# Side-chain choices in a minibinder against a DUF1795 protein

Target, a DUF1795 domain-containing protein from Enterobacteriaceae: MPDYHFNEGQLTLPASGRDCTTHVLRLPELQAVLTISRDTLSGATALEDYVTAQIEKIKRDARHVQIPEPQFTDMKNGKRVCQFSCQAEISGLVHYQQQHIILSGKSLLALAWTLGHPFTEQDHQTWQNILASFVPRETVTE

Starting minibinder, 68 residues: ISEDLRPFYEAIEGATNLRDMLRIFEKVIERQRRREAEGASEEEIRRNGHDVALMFAVAMNKALRSPN

Folding the sequences together gives this model.
């Protein structure tokens, strides 16, 4: 019987599930929003294929959204990473987002930092510090 | 989320595609511009601006999770 763990505790489930949960954290002192999303890729879907398809759908549905070419890198632990930025202008108001997506096996983790103003050098540094602080629990010591 | 923006946030959470979410988001932006023109305080504008950023973050996240 698989256990499902979350911040408040755990549940015993009768079957394995696909975790598609999203954390949304408001940081009003920084006028920022952090989102942390989970998913599981199906089949042999590569991170590049997944990201490209999602970006294509966004561009098709939202012609006011600009997404420059995403960048893909490998981490030293065998994980694959995608980074891209997103900018949306709707009725003269612009929102800016940085995406950082990590694929470990089939498990996808997407972190996004959203601001109502263009990213300054300090905003980029703050975002990089947040990303550098990530310590995955999946390498749990037993 | 401020009380007067809550219906917009709930509509975005219930929407099934990005186009509908962005249409709701546009209405929120029009409301915020109207409030500013009506002389809303700097505190209201700043607070609601953060709420609007939250709505955008939620909408974009849903779009990135969706397979279609």
């Amino acid at each position: 019987m698989p256990d499902y763990h979350f911040n408040e505790g755990q549940l015993t489930l009768p079957a394995s599930g696909r975790d598609c949960t999203t954390h949304v954290l408001r940081l009003p002192e920084l006028q920022a929003v952090l989102t942390i999303s989970r998913d599981t890729l199906s089949g042999a879907t590569a991170l590049e294929d997944y990201v490209t398809a999602q970006i294509e759908k966004i561009k098709r549905d939202a012609r006011h959204v600009q997404i420059p070419e995403p960048q893909f890198t490998d981490m030293k632990n065998g994980k694959r990473v995608c980074q891209f930025s997103c900018q949306a202008e709707i009725s003269g108001l612009v929102h800016y987002q940085q995406q950082h997506i990590i694929l470990s096996g089939k498990s996808l983790l997407a972190l996004a930092w959203t601001l109502g103003h263009p990213f300054t050098e300090q905003d980029h540094q703050t975002w990089q510090n947040i990303l550098a602080s990530f310590v995955p629990r999946e390498t749990v010591t037993e | 989320i401020s009380e007067d923006l809550r219906p917009f946030y709930e509509a975005i959470e219930g929407a099934t595609n990005l186009r509908d979410m962005l249409r709701i988001f546009e209405k929120v932006i029009e409301r915020q511009r109207r409030r500013e023109a009506e002389g809303a305080s700097e505190e209201e504008i700043r607070r609601n601006g953060h709420d609007v950023a939250l709505m955008f973050a939620v909408a974009m996240n849903k779009a990135l999770r969706s397979p279609n």

The site was a β-sheet face bordered by helices. On the target, Ile58, Ala62, Ala88 and Ile90 offered nonpolar surface, while Thr22, Ser37 and Arg26 offered polar partners. The binder approached mainly with its second and third helices.

Every structure and outcome here came from computational prediction rather than measurement. Each round was built on and compared with the current lead, initially the starting design.

## Round 1: F56N

F56N was predicted to impair binding. From helix 3, binder Phe56 had rested against target Ala88, His95 and Thr114. The mutant could not be placed confidently, but a small polar amide was probably a poor substitute for that broad ring.

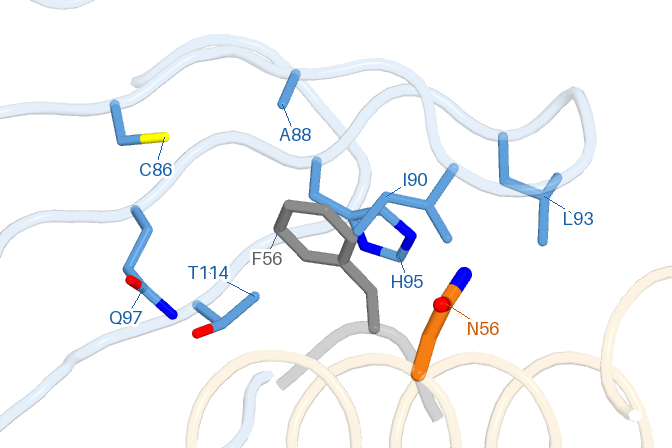
F56N near target Ala88, His95 and Thr114, with the old side chain gray, the new one orange and target residues blue. Each close-up shows one of several predicted models, with close polar atoms joined by dashes; the discussion ignores those that don't recur across predictions.

## Round 2: H50Y

Predicted affinity decreased with H50Y. Binder His50, on helix 3, had nestled among target Arg26, Pro28, Gln31 and Ala32. The longer tyrosine ring may have crowded them, though there was no reliable model to check.

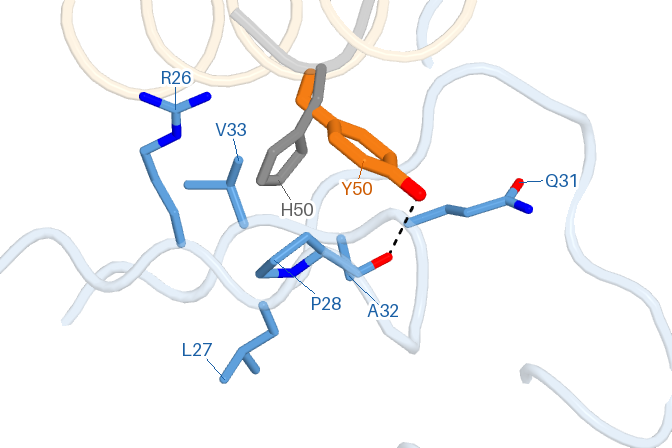
H50Y beside target Arg26, Pro28, Gln31 and Ala32.

## Round 3: F56L

The F56L variant was expected to be a weaker binder, and its placement was uncertain. Since leucine is also hydrophobic, the target patch around His95 seemed to need phenylalanine's size or flat shape as well.

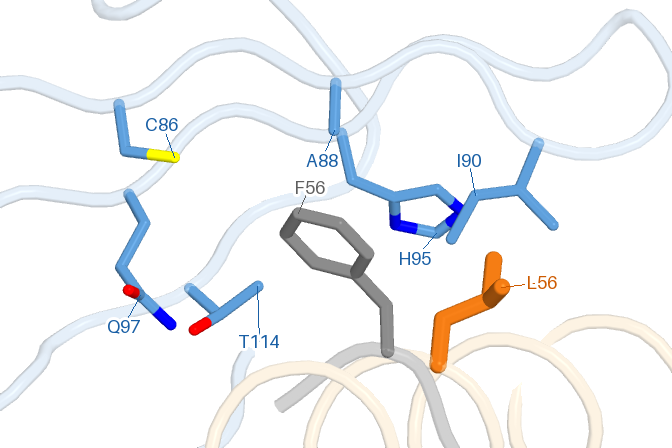
F56L near target Ala88, His95 and Thr114.

## Round 4: H50M

H50M was predicted to be harmless but no advance, so the current lead stayed. Methionine still touched target Arg26, Pro28 and Gln31, although not Ala32, and binder Arg46 lost its hold on target Gln31. A flexible chain could apparently fit where tyrosine struggled.

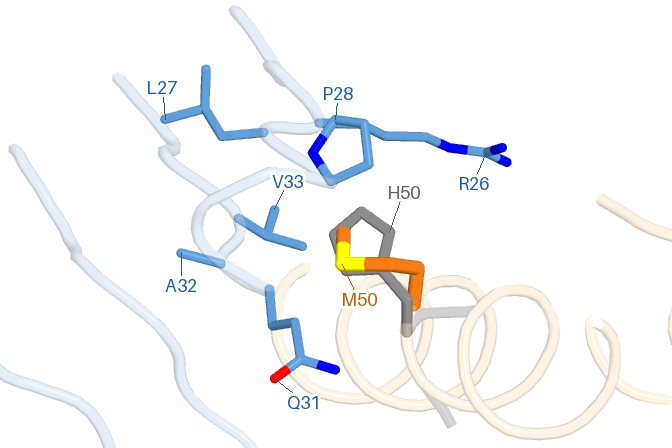
H50M beside target Arg26, Pro28 and Gln31.

## Round 5: S66W and N68E

With S66W and N68E, the modelled interaction got weaker. In the binder's tail, Ser66 had made a backbone hydrogen bond to target Lys57, while Asn68 only grazed target Lys57 and Arg60. No dependable complex emerged, and neither mutation could be blamed alone.

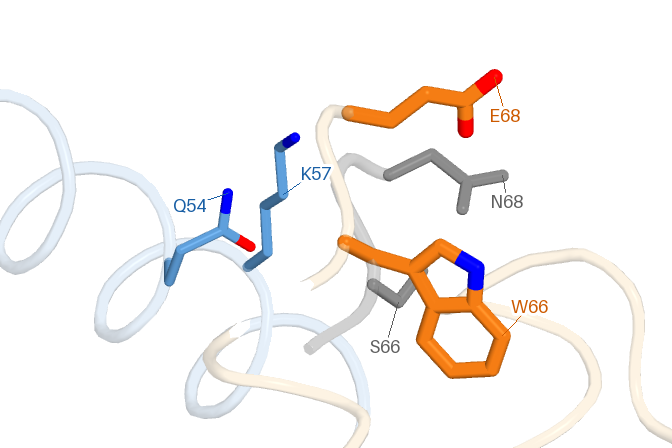
S66W and N68E near target Gln54 and Lys57.

## Round 6: L64S

L64S was predicted to be harmful. Binder Leu64, late in helix 3, had leaned on target Ile58. Serine presumably gave up that hydrophobic contact, although its position remained unresolved.

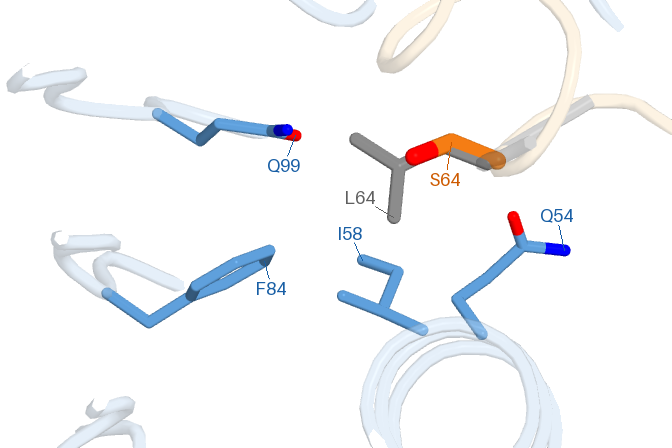
L64S near target Gln54, Ile58 and Phe84.

## Round 7: H50F and L64A

Pairing H50F with L64A decreased predicted affinity and left the binding geometry uncertain. Either could have contributed: phenylalanine by crowding the target around Pro28, or alanine by falling short of target Ile58.

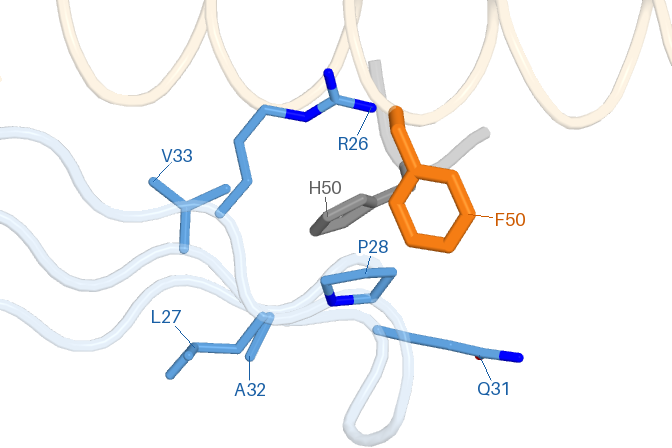
H50F beside target Arg26, Pro28 and Gln31.

## Round 8: L22R

L22R was expected to give a weaker binder. On helix 2, binder Leu22 had sat against target Ala62. Arginine yielded no trustworthy arrangement, perhaps because a long, charged side chain was costly on that nonpolar spot.

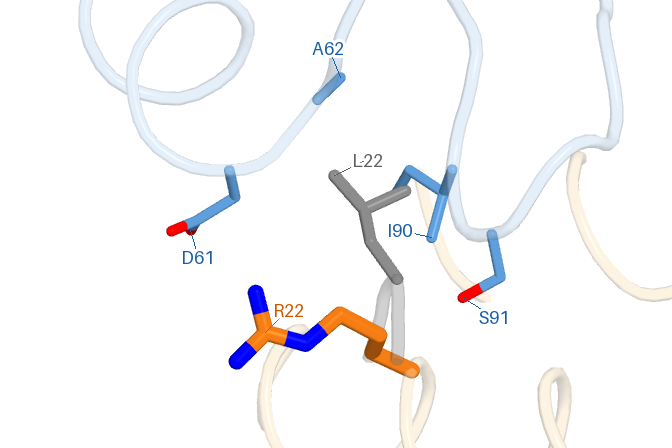
L22R near target Asp61, Ala62 and Ile90.

## Round 9: A53V

A53V was predicted to improve binding and became the current lead. Binder Ala53, on helix 3, had scarcely reached the sheet, whereas valine settled against target Val33, Thr114 and Leu115. Its extra methyl groups probably filled a gap, outweighing a lost backbone hydrogen bond from binder Arg46 to target Gln31.

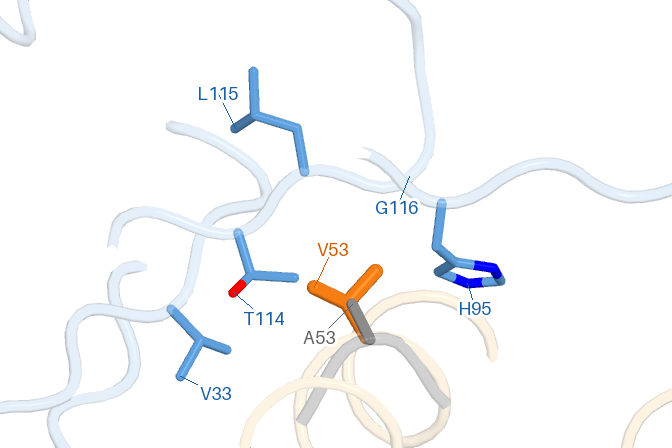
A53V near target Val33, Thr114 and Leu115.

## Round 10: F25K and I29L

F25K with I29L decreased predicted affinity sharply. On helix 2, binder Phe25 had covered target Ile90 and His95, and binder Ile29 had met target Ile90, Ser91 and Leu93. A charge in this largely nonpolar cluster was a plausible cause, but the mutations were not separated and the complex could not be modelled confidently.

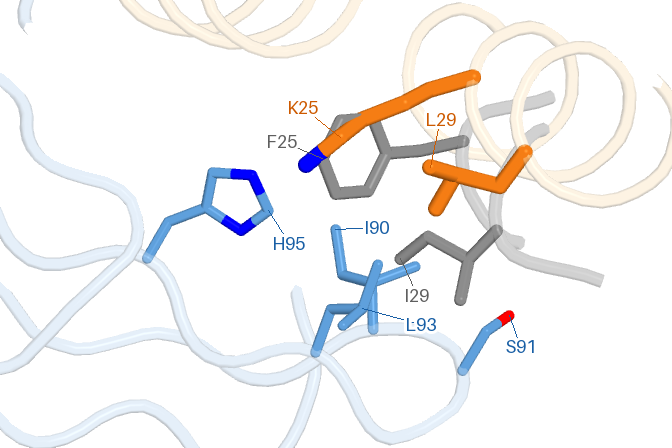
F25K and I29L near target Ile90, Leu93 and His95.

## Round 11: N17R and N61D

N17R and N61D together strengthened the modelled interaction, and both were carried forward. In a binder loop, Asn17 had lacked a steady partner, while Arg17 brushed target Asp61. Binder Leu18 and Arg19 also gained backbone hydrogen bonds to that aspartate.

On helix 3, the binder's own Asp61 kept asparagine's hydrogen bonds to target Thr22 and Ser37, possibly accepting them more strongly as a carboxylate. Binder Arg46 regained its bond to target Gln31, while binder Met60 left target Ile58. Neither mutation could take sole credit.

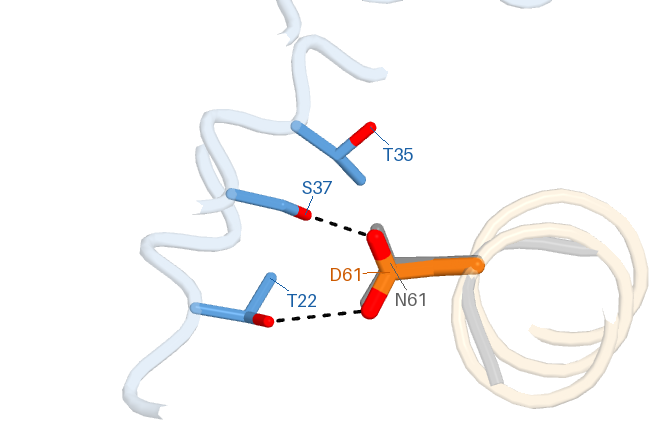
N61D beside target Thr22, Thr35 and Ser37.

## Round 12: I29Q

I29Q was predicted to impair binding. Glutamine still reached target Ile90 and Leu93 but no longer Ser91, and binder Arg46 stopped resting against target Gln31. A polar amide likely suited those hydrocarbon side chains less well than isoleucine had.

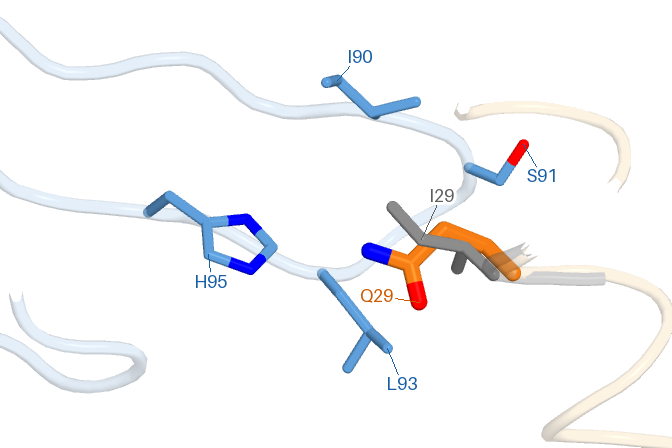
I29Q near target Ile90, Ser91 and Leu93.

## Round 13: S66F

The modelled interaction got weaker with S66F. Binder Ser66 had by now only skimmed target Gln54 and Lys57. Its replacement made a backbone hydrogen bond to that lysine, which needed no aromatic ring, and binder Arg65 bonded to target Thr22. The cost may have lain farther away, where binder Arg46 let go of target Gln31 and binder His50 lost a hydrogen bond to the backbone of target Ala32.

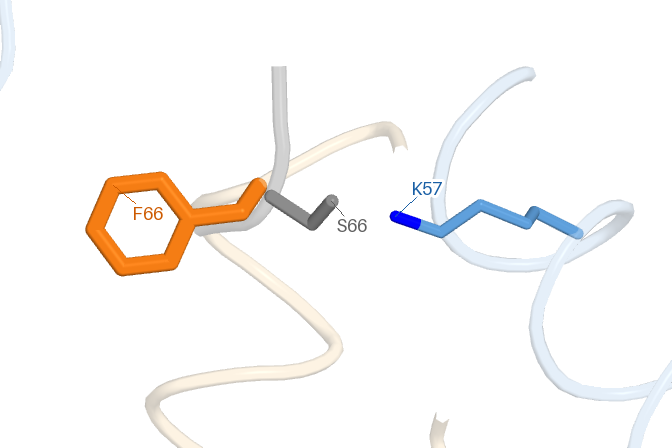
S66F beside target Lys57.

## Round 14: F56V and S66R

F56V plus S66R was predicted to be harmful. Valine kept contact with target His95 but lost Ala88 and Thr114, while arginine merely grazed target Gln54. Binder Met60 reached target Cys86, but binder Phe25 left target His95 and the backbone bonds to target Asp61 disappeared. Losing the ring fitted the earlier results at binder position 56, though S66R could also have contributed.

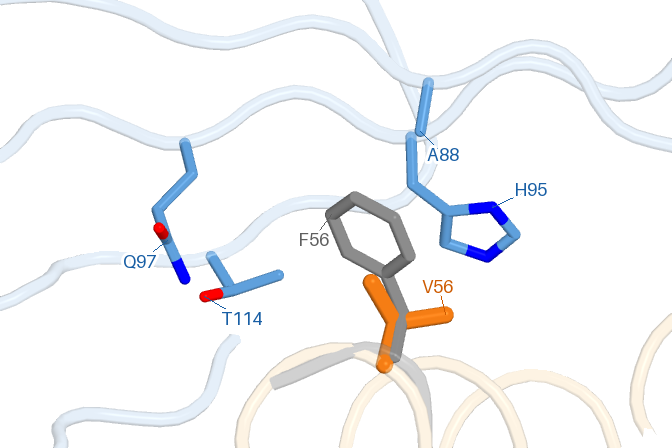
F56V near target Ala88, His95 and Thr114.

## Round 15: D61Y

D61Y was expected to make a far weaker binder. Binder Asp61 had hydrogen-bonded to target Thr22 and Ser37, as asparagine had before it. Tyrosine gave no credible docking and was probably too bulky for a place that accepted those short polar groups.

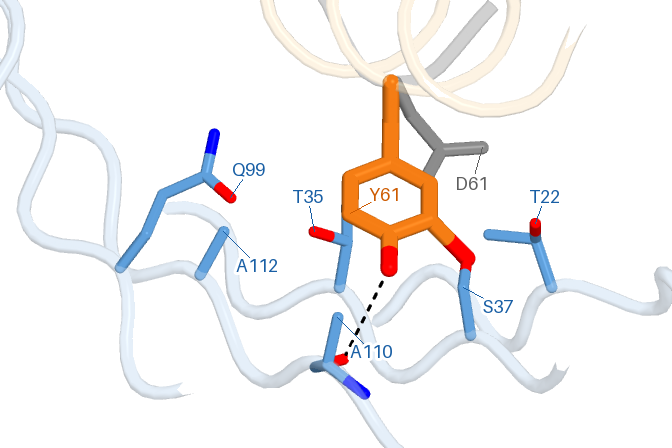
D61Y near target Thr22, Thr35 and Ser37.

## Round 16: V53S

V53S decreased predicted affinity. Serine traded valine's packing against target Val33, His95, Thr114 and Leu115 for a hydrogen bond to that histidine. Even a new salt bridge from binder Arg17 to target Asp61 did not compensate, suggesting that nonpolar bulk mattered more here.

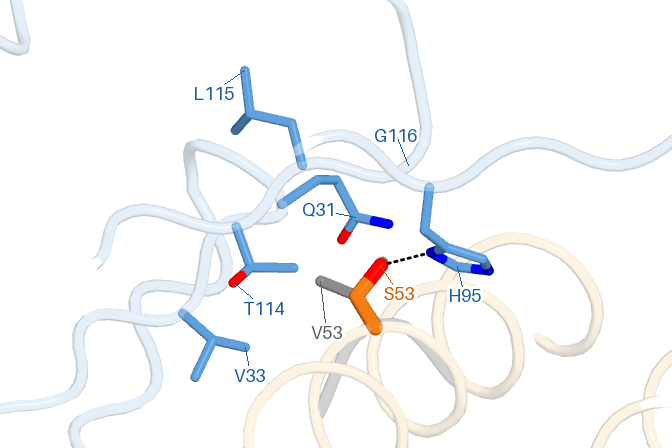
V53S near target Val33, His95, Thr114 and Leu115.

## Round 17: L22I and D51R

Together, L22I and D51R were predicted to impair binding. Isoleucine preserved leucine's contacts with target Ala62 and Ile90. On helix 3, however, binder Asp51's salt bridge to target Arg26 gave way to neighboring positive charges. Repulsion was the likelier cause, though it was not isolated. The backbone bonds to target Asp61 also vanished, and packing shifted elsewhere.

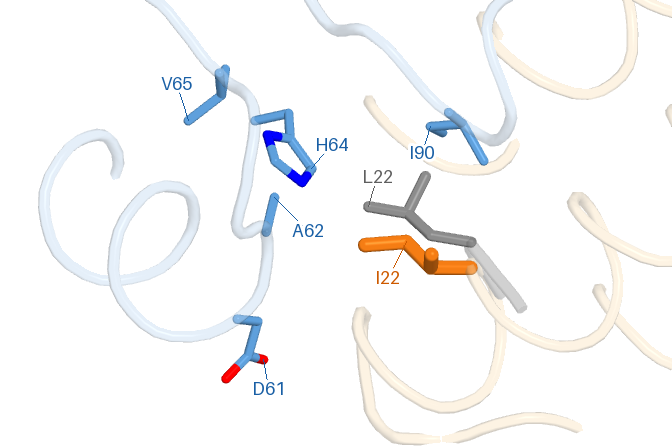
L22I near target Asp61, Ala62 and Ile90.

## Round 18: L54T

L54T was predicted to be helpful and joined the current lead. On helix 3, threonine retained leucine's contacts with target Arg26 and Val33 and added a hydrogen bond to the arginine. Its hydroxyl and methyl groups seemed to match this mixed surface. Binder Arg65 also gained contacts with target Cys20 and Thr22, while binder Val53 slipped off target Val33.

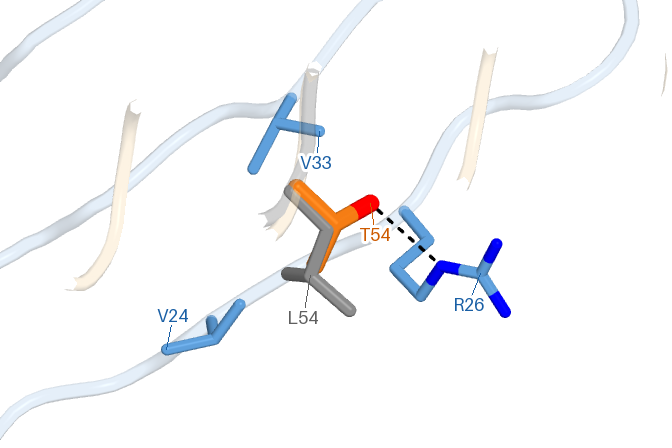
L54T beside target Val24, Arg26 and Val33.

## Round 19: F25I

Predicted affinity increased with F25I, which was kept. Isoleucine stayed against target Ile90 but gave up His95. Elsewhere, binder Arg33 gained a hydrogen bond to target Ser91, and binder Ile1 and His50 made new contacts with target Arg26. Binder Leu22 and Glu26 left target Ile90, and binder Val53 left target His95. The local contacts did not explain the gain, though a smaller hydrophobe may have let the helices settle differently.

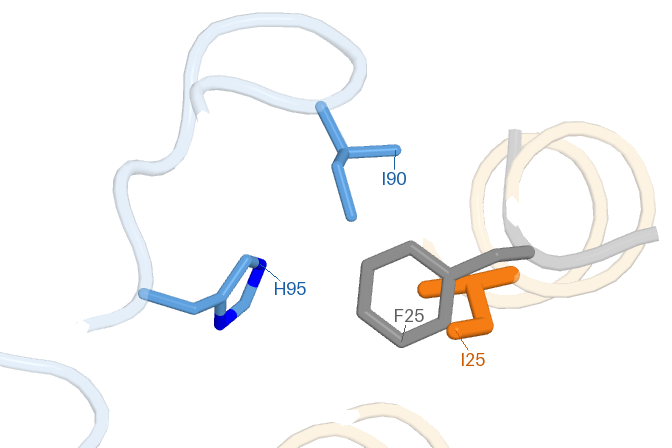
F25I beside target Ile90 and His95.

## The resulting design and what the target wants

The best design carried N17R, F25I, A53V, L54T and N61D. Its interface was modelled confidently, and it was expected to be a far stronger binder than the start.

Final sequence: ISEDLRPFYEAIEGATRLRDMLRIIEKVIERQRRREAEGASEEEIRRNGHDVVTMFAVAMDKALRSPN

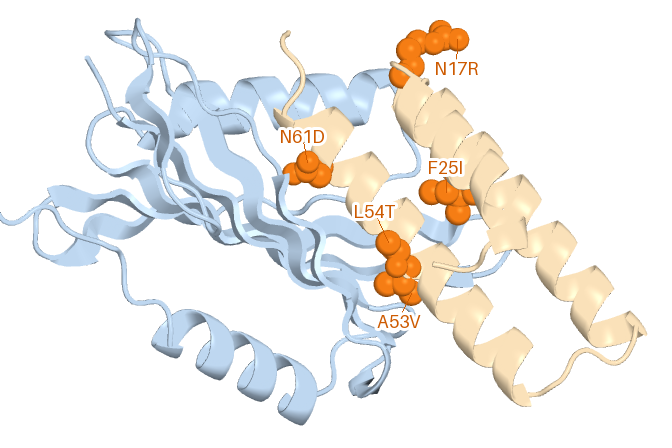
The final complex, with the target pale blue, the binder pale orange and side chains that differ from the start as orange spheres.

The predictions favored a hydrophobic center on the binder: an aromatic Phe56 against target Ala88 and His95, a compact Val53 against target Thr114 and Leu115, and Leu64 against target Ile58. On helix 2, they favored isoleucines at positions 25 and 29 around target Ile90, and a nonpolar residue at 22.

Around that center, they favored well-matched polar groups: binder Asp51 and Thr54 for target Arg26, and a short hydrogen-bonding residue at binder position 61 for target Thr22 and Ser37. Aspartate there was tested only alongside binder Arg17. Binder position 50 accepted histidine or methionine.

They disfavored shrinking binder Phe56, placing polar or charged side chains at binder positions 22, 29, 53 or 64, and adding bulky aromatics at 50, 61 or 66. Positive charge at binder positions 25 and 51 also looked risky, although that evidence came only from paired mutations.